# Reshaping an antibody Fv against an HMA domain

The starting design was an antibody Fv modelled against an HMA domain-containing protein from Calidithermus, with its heavy and light chains covering neighbouring parts of the target. Every structure and binding outcome described here came from computation, not measurement.

Target: MSALSRIKRIIVTLSGPNLKAAQLERLRAELEALPGVIGAFISAQTEMAHVVFDSERIKWAQIQKRLEEAGLEVKTLGLGGEHLDPLRAQGA

Starting design: VH: QVQLVESGGGVVQPGRSLRLSCAASGFTFSDYIMHWVRQAPGKGLEWVAVIWYDGDNKYYTDSVKGRFTISRDNSKNTLYLQMNTLRAEDTAVYYCARDLGDKDEYDLYGMDVWGKGTTVTVSS VL: DIQMTQSPSSLSASVGDRVTITCRASQSIYKFLNWYQQKPGKAPKLLIYAARSLQSGVPSRFSGSGSGTDFTLTISSLQPEDFATYYCQQDLIIPRTFGGGTKVEIK

Predicted complex (target, then binder):
């Protein structure tokens, strides 16, 4: 499998009482510090997060847990209904 | 045969409204994210709006926010763009496009199926 | 927003030439870059997705390379039917954004 097939991007909507820009920037930095997270993009204006990660180093469930521990409700807007299930991904 | 066909373009005065339609066939429409992309005469491509499978998650480029509404009717395999308060700078060919990302795919990106476009001209 | 800068804005080349078009993102977009071809009066056609993946039905003379901020579309041996405008487009975040386009003219 190519190294690029391990790189995944998941898009989620965020909701919750703590959607202020400063809090979201701290959370963005915390996500990028997780081993296996390659990049995180969080926007208060769109209430979305785009998270790029190495699927062999970290699972989406671990990333989602960190978002939820920050007090956010997370709804996945990714590229398909079961895109978070690694058994369905080509090259997983 | 996978196909998208736009309609509803025309010549209108500034401040007026138009509704564009995009009829989809040859694929399971409800499984795909859909886009509108426009191209002003002699200019490049500009992304306008996107709508997710459920029809509720919608996002717009800044220049059309509050004026345009993207919607879909999955039972009719049709994508819509309601364009209100039209301005001269909205003059363009409007394309509907299917995103490579469907419900069951990872690592598929880009707009792989495009309609032929419908022309909107806003002039006084 | 992520801005996409294409160069050159236009070029002329002969049939059989190797043509290279570049695209630069204002920040890293990793592999999330698409290339489109548009012929006059027609809708765009997807050529390359995920920086390097060739769309079905696209001739093998087209290839994509790069990651991060710098990307290249190469046509290894230009054909008469390759007269078109080529656009890059980032697909990492919303809003999606296109480069300004590169018009390729055949001498």
């Amino acid at each position: 499998m190519s190294a690029l097939s391990r790189i995944k991007r998941i898009i989620v909507t965020l909701s919750g009482p703590n959607l202020k820009a400063a809090q979201l920037e701290r959370l963005r930095a915390e996500l990028e510090a997780l081993p296996g997270v390659i990049g995180a993009f969080i926007s208060a204006q769109t209430e979305m997060a785009h998270v790029v990660f190495d699927s062999e180093r970290i699972k989406w469930a671990q990333i989602q847990k960190r978002l939820e521990e920050a007090g956010l409700e997370v709804k996945t807007l990714g590229l398909g209904g079961e895109h978070l299930d690694p058994l369905r991904a080509q090259g997983a | 045969q996978v196909q998208l066909v736009e309609s509803g373009g025309g010549v209108v005065q500034p401040g007026r409204s138009l509704r564009l339609s995009c009829a989809a066939s040859g694929f399971t429409f409800s499984d795909y994210i859909m886009h509108w992309v426009r191209q002003a005469p002699g200019k490049g491509l500009e992304w306008v709006a996107v709508i997710w499978y459920d029809g509720d998650n919608k996002y717009y480029t800044d220049s059309v926010k509050g004026r345009f509404t993207i919607s879909r009717d999955n039972s009719k395999n049709t994508l819509y763009l309601q364009m209100n308060t039209l301005r001269a700078e909205d003059t363009a060919v409007y394309y509907c496009a299917r995103d490579l990302g469907d419900k069951d795919e990872y690592d598929l990106y880009g707009m792989d199926v495009w309609g032929k476009g419908t022309t909107v001209t806003v002039s006084s | 927003d992520i801005q996409m800068t294409q160069s050159p804005s236009s070029l002329s080349a002969s049939v059989g030439d190797r043509v290279t078009i570049t695209c630069r993102a204002s920040q890293s977009i990793y592999k999330f870059l698409n290339w489109y071809q548009q012929k006059p009066g027609k809708a765009p056609k997807l050529l390359i997705y995920a920086a390097r993946s060739l769309q079905s039905g696209v001739p093998s003379r087209f290839s994509g390379s790069g990651s991060g901020t710098d990307f290249t579309l190469t046509i290894s041996s230009l054909q008469p039917e390759d007269f078109a405008t080529y656009y890059c487009q980032q697909d990492l975040i919303i809003p999606r954004t296109f480069g300004g386009g590169t018009k390729v003219e055949i001498k």

Binder residues carry H: (heavy) or L: (light); unprefixed residues belong to the target. Numbering is sequential along each chain.

The light chain lay against the target's strands, with L:Y30 on I38, F41 and V52, and the L:D91 and L:L92 backbones hydrogen-bonded to R9. The heavy chain covered the loop around L77 and formed salt bridges from H:D54 to K75 and H:D107 to K8. Each step was compared with the baseline, the best design so far.

## Step 1

H:Y109G, L:Y30Q and L:F32T made predicted affinity far lower. The CDR-H3 tyrosine had rested on R9, while the two CDR-L1 rings covered V52 and its neighbours. No reliable pose emerged, plausibly because so much aromatic packing vanished at once.

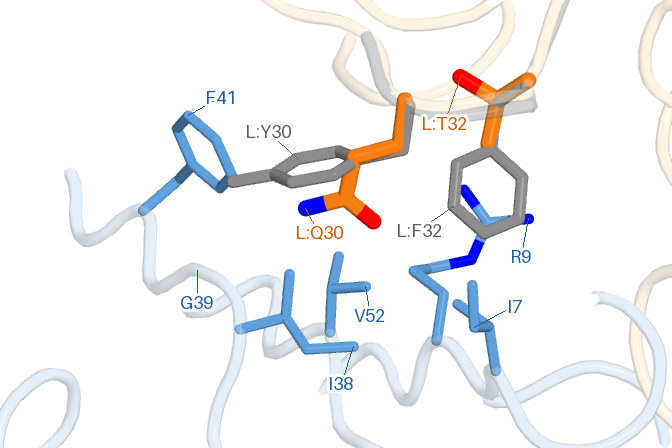
L:Y30Q and L:F32T overlaid on the earlier pose near R9, F41 and V52, with old side chains gray, new ones orange and target residues blue. The close-ups each come from a single predicted structure, whose polar contacts are dashed; the text goes by what most predictions agree on, which may be fewer bonds.

## Step 2

With H:Y59S, H:D99I and H:K103E, computed binding went up, giving a new baseline. In CDR-H2, serine gave up the tyrosine's packing on M48 and L77 and only brushed T46. In CDR-H3, H:E103 grazed G81 where lysine had packed on G80, and position 99 still made no lasting contact. H:Y109 left R9, but H:Y106 gained F53. Rearrangement of CDR-H3 may have helped, though the mutated residues' own contacts did not explain the gain.

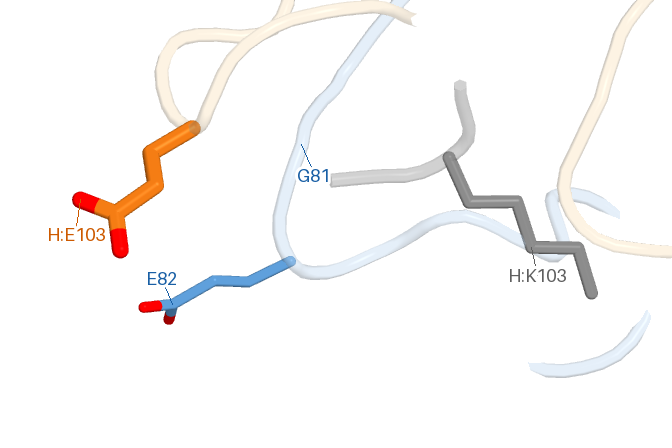
H:K103E near G81 and E82, with the old binder overlaid on the new pose.

## Step 3

Predicted affinity was far lower after H:D54E, H:K58F and L:Y30N, and the complex could not be modelled with confidence. In CDR-H2, H:D54 had paired with K75 and H:K58 had skimmed M48. As in step 1, a polar amide replaced L:Y30, probably a poor match for the hydrophobic patch beneath it.

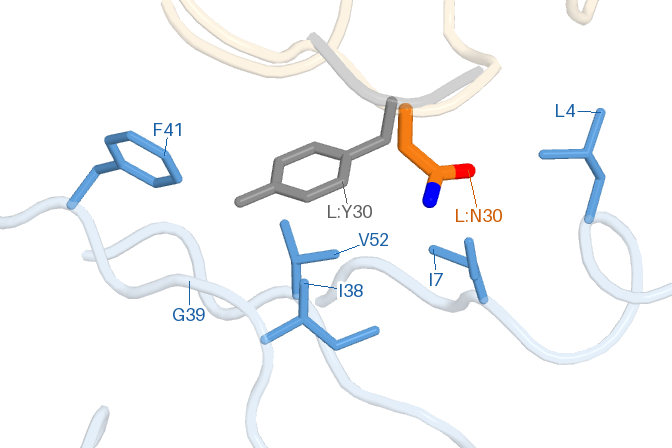
L:Y30N overlaid on the earlier pose near I38, F41 and V52.

## Step 4

H:S59D and H:E103Y sent computed binding sharply down, leaving no dependable pose. The original residues had only grazed T46 and G81, respectively, so lost contacts offered little explanation.

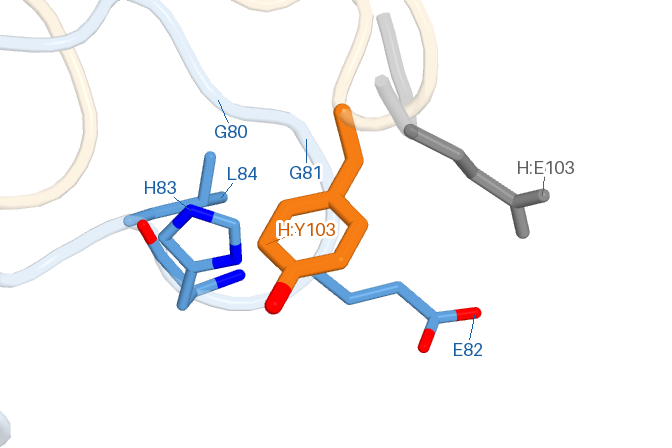
H:E103Y overlaid on the earlier pose beside G80, G81 and E82.

## Step 5

The combination H:G101D, H:Y109M and L:I93S gave far lower predicted affinity, with no trustworthy pose. H:Y109 had no steady contact to lose, but L:I93 in CDR-L3 had packed on F41 and H50, rings that a small polar serine would cover poorly. Aspartate may also have crowded L79 to G81, which H:G101 had lightly touched.

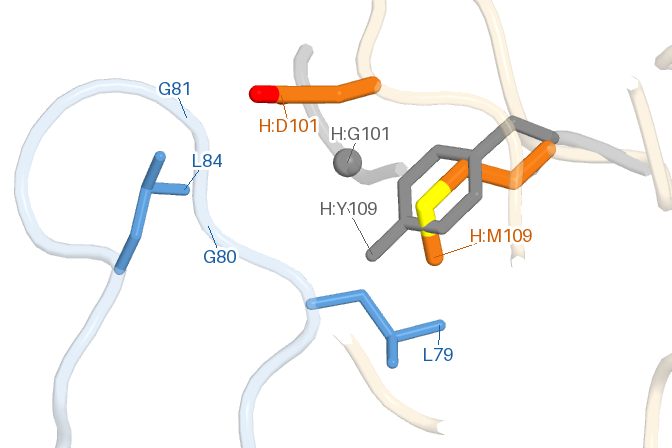
H:Y109M and H:G101D overlaid on the earlier pose near L79, G80 and G81.

## Step 6

Computed binding went down with H:W52D, H:Y109G and L:K31F. The CDR-H2 tryptophan had spanned I11, M48 and L77; aspartate kept only L77. In CDR-L1, phenylalanine packed on L4 and I7 but could not replace lysine's hydrogen bonds to their backbones. Position 109 remained out of contact. The pose shifted, and new contacts with T76 and G78 apparently failed to offset the losses, which included the K75 salt bridge and H:Y106's packing on I10 and F53.

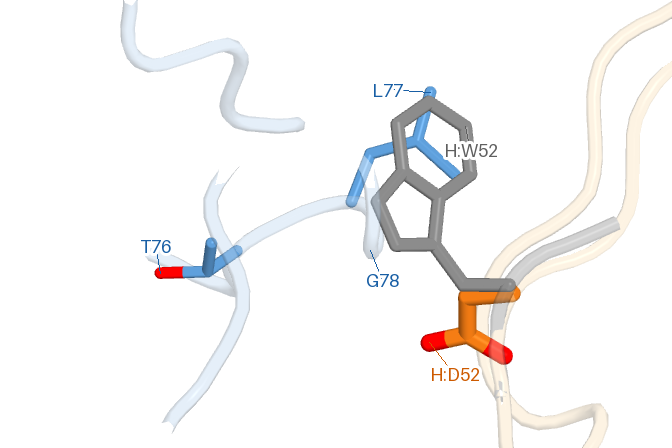
H:W52D near T76, L77 and G78, with the old binder overlaid on the new pose.

## Step 7

After H:D54L and L:D91N, predicted affinity was far lower and the placement uncertain. Leucine could not form the salt bridge with K75. L:D91 had bonded to R9 through its backbone, but its negative charge may also have favored that arginine. Either lost acid could have mattered.

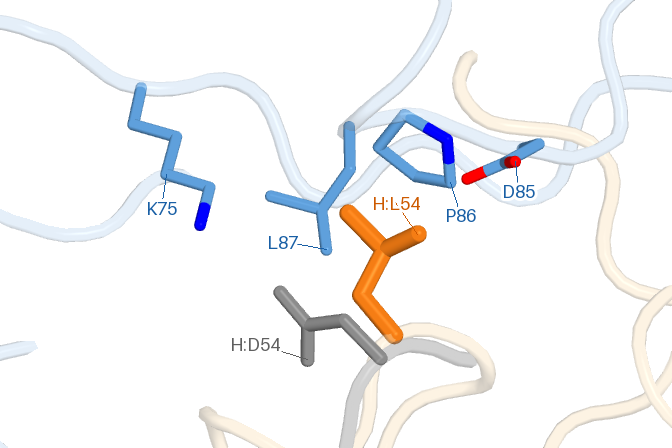
H:D54L overlaid on the earlier pose near K75 and D85.

## Step 8

H:E103L, L:Q27F and L:F32M drove computed binding far down, and no convincing pose was found. H:E103 and L:Q27 had been peripheral, brushing G81 and F41. L:F32 had packed on I7, R9 and V52, making its lost ring a reasonable, unproven suspect.

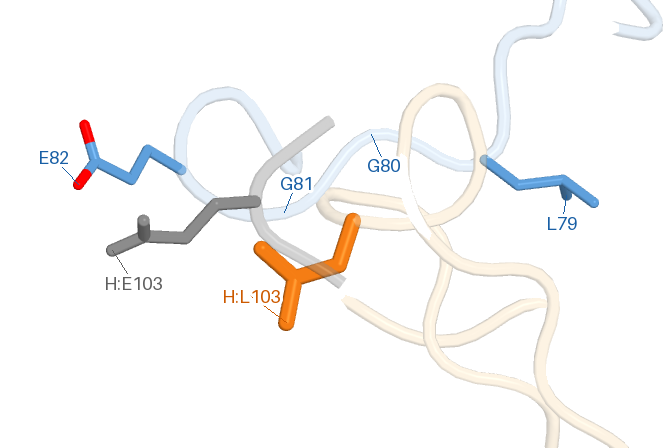
H:E103L overlaid on the earlier pose beside L79 to E82.

## Step 9

Predicted affinity was higher with L:D91E and L:R96Y in CDR-L3, and both were carried forward. Glutamate preserved the charge and the backbone hydrogen bond to R9. L:R96 had held a positive charge close to R9, whereas neutral tyrosine lightly touched R9 and I11, probably relieving repulsion. Elsewhere, H:Y53 gained a hydrogen bond to the G80 backbone, L:Y30 lost F41, and L:K31 came near the like-charged K8.

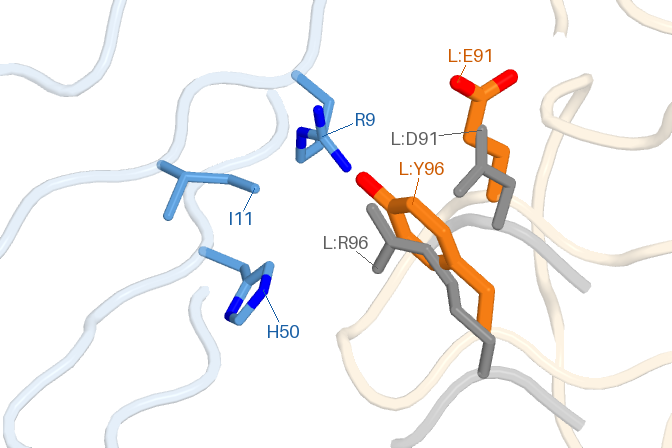
L:R96Y and L:D91E beside R9, I11 and H50.

## Step 10

H:Y53L and H:D107E raised computed binding and joined the baseline. In CDR-H2, tyrosine had packed on G78 to G80 and hydrogen-bonded to their backbones; leucine kept only the G78 packing. The longer acid in CDR-H3 retained the K8 salt bridge. L:Y30 regained F41, while other contacts with K8, R9 and H50 disappeared. These changes did not readily account for the improvement.

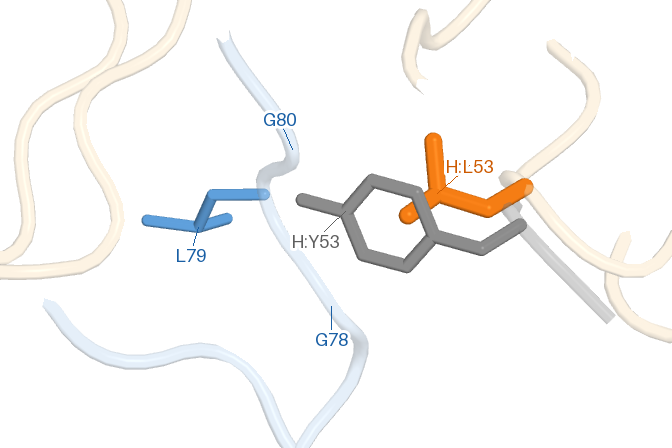
H:Y53L against G78, L79 and G80.

## Step 11

Two CDR-H3 mutations, H:D104F and H:E105M, lowered predicted affinity. Phenylalanine packed on H83, L84 and D85, where aspartate had only grazed H83. Methionine, however, merely brushed R9 and I10, losing glutamate's salt bridge and backbone hydrogen bond to K8. The pose moved, H:Y106 gained a backbone bond with R9, and H:I33 and H:L108 left L79. The added contacts seemed a poor trade for those at K8 and L79.

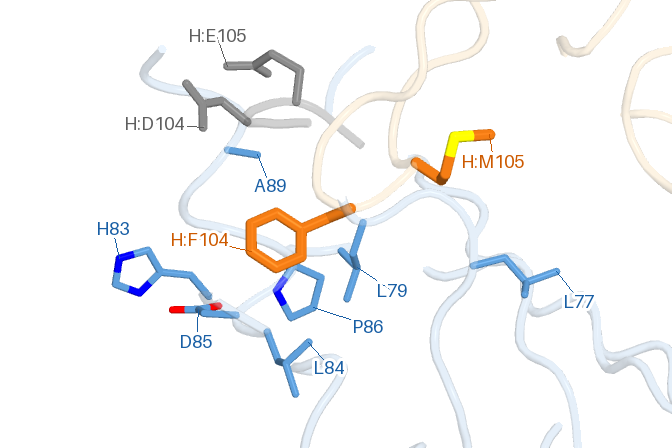
H:D104F and H:E105M near L79, H83, L84 and D85, with the old binder overlaid on the new pose.

## Step 12

Computed binding fell steeply with L:F32E and L:L92M, and the pose became unreliable. Although glutamate might have complemented R9, it presumably suited I7 and V52 much less than the ring had. L:L92 had packed on F41 and bonded to R9 through its backbone, so its replacement could also have contributed.

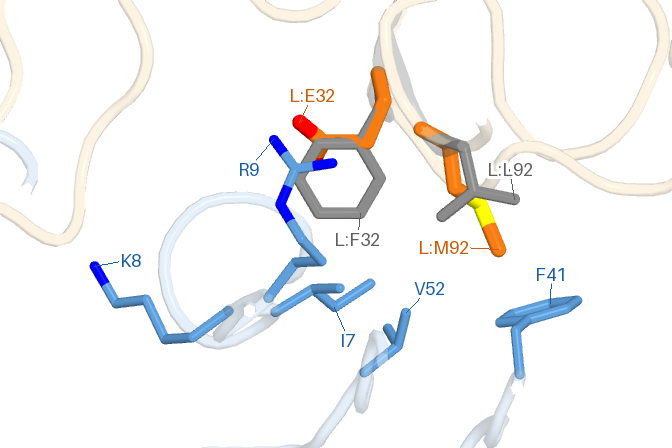
L:L92M and L:F32E overlaid on the earlier pose near I7, R9, F41 and V52.

## Step 13

H:G101K, H:E107Y and L:Y96V left predicted affinity far lower. Lysine, like glycine, only skimmed G80 and G81, while valine lost tyrosine's light contact with I11 and H50. H:Y107 exchanged the K8 salt bridge for scattered, glancing contacts. In the shifted pose, L:I94 regained its backbone bond to H50, but H:E105 lost its backbone bond to K8 and packing on G78 and L79 was lost. As in step 11, weaker engagement of K8 was a likely contributor.

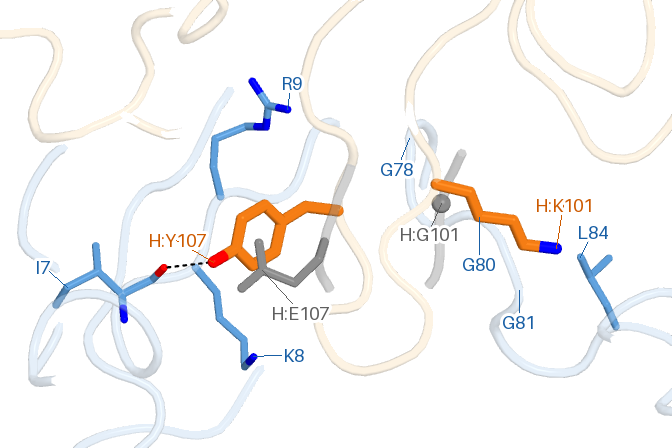
H:E107Y and H:G101K near K8, R9, G80 and G81.

## Step 14

With H:W52D, H:S59H and H:L108T, computed binding went up, and this became the baseline. Aspartate gave up tryptophan's broad packing and only grazed T76 to G78. Histidine, where serine had brushed M48, packed on M48 and T13 and hydrogen-bonded to T13, as H:N57 now did too. H:T108 left L79 and lightly touched R9, but H:E103 took up packing on L79 and H:I33 gained G78. H:W52D had also appeared in step 6, so its effect probably depended on its companions; here histidine may have compensated for the missing ring.

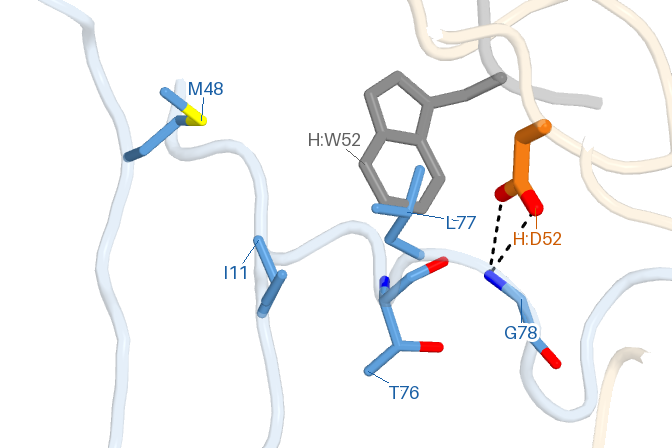
H:W52D near I11, M48 and L77.

## Step 15

H:D56S and L:I93L left predicted affinity essentially unchanged and were not kept. In CDR-H2, serine turned a slight touch on K75 into a hydrogen bond, while leucine covered F41 and H50 as isoleucine had. H:E103 and H:T108 also gained hydrogen bonds, without evident net benefit.

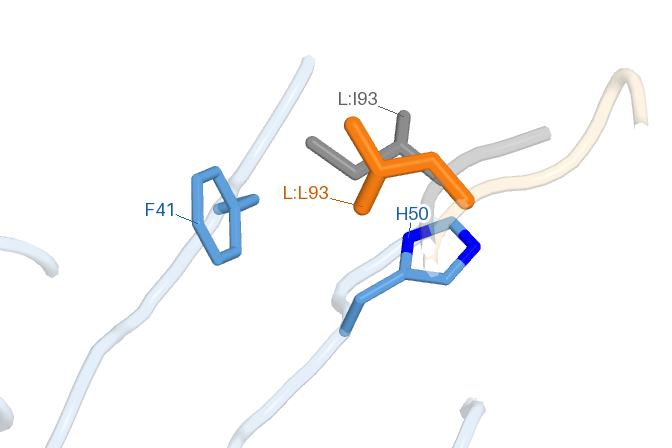
L:I93L against F41 and H50.

## The final design

The best design came from step 14, with a confidently modelled interface and far higher predicted affinity than the start. It carried H:W52D, H:Y53L, H:Y59H, H:D99I, H:K103E, H:D107E, H:L108T, L:D91E and L:R96Y.

Final design: VH: QVQLVESGGGVVQPGRSLRLSCAASGFTFSDYIMHWVRQAPGKGLEWVAVIDLDGDNKHYTDSVKGRFTISRDNSKNTLYLQMNTLRAEDTAVYYCARILGDEDEYETYGMDVWGKGTTVTVSS VL: DIQMTQSPSSLSASVGDRVTITCRASQSIYKFLNWYQQKPGKAPKLLIYAARSLQSGVPSRFSGSGSGTDFTLTISSLQPEDFATYYCQQELIIPYTFGGGTKVEIK

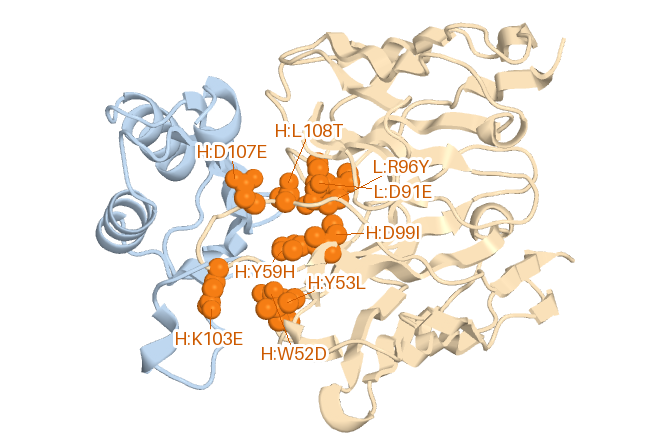
The final complex, with the target pale blue, the binder pale orange and side chains differing from the start as orange spheres.

## What this target wants

No mutation was tested alone, so these preferences were inferences. The predictions favored hydrophobic cover for the target's strands: aromatic L:Y30 and L:F32 over I38, V52, I7 and R9, aliphatic L:L92 and L:I93 on F41, and H:Y106 against I10, F53 and W60. Leucine appeared to serve equally well at L:93.

Around K8 and R9, they favored acids at H:105, H:107 and L:91, with neutral tyrosine rather than arginine at L:96. L:K31 supplied hydrogen bonds to the L4 and I7 backbones, and H:N57 and H:H59 supplied them to T13. Along G78 to G80, the favored design placed H:I33, H:L53 and H:E103, with glycine retained at H:101.

The predictions argued against stripping the CDR-L1 rings, removing the acids facing K8, or adding a charged side chain at H:101. Replacements of H:D54 also fared poorly, although its role was uncertain: it ended near the like-charged E82, without its K75 salt bridge.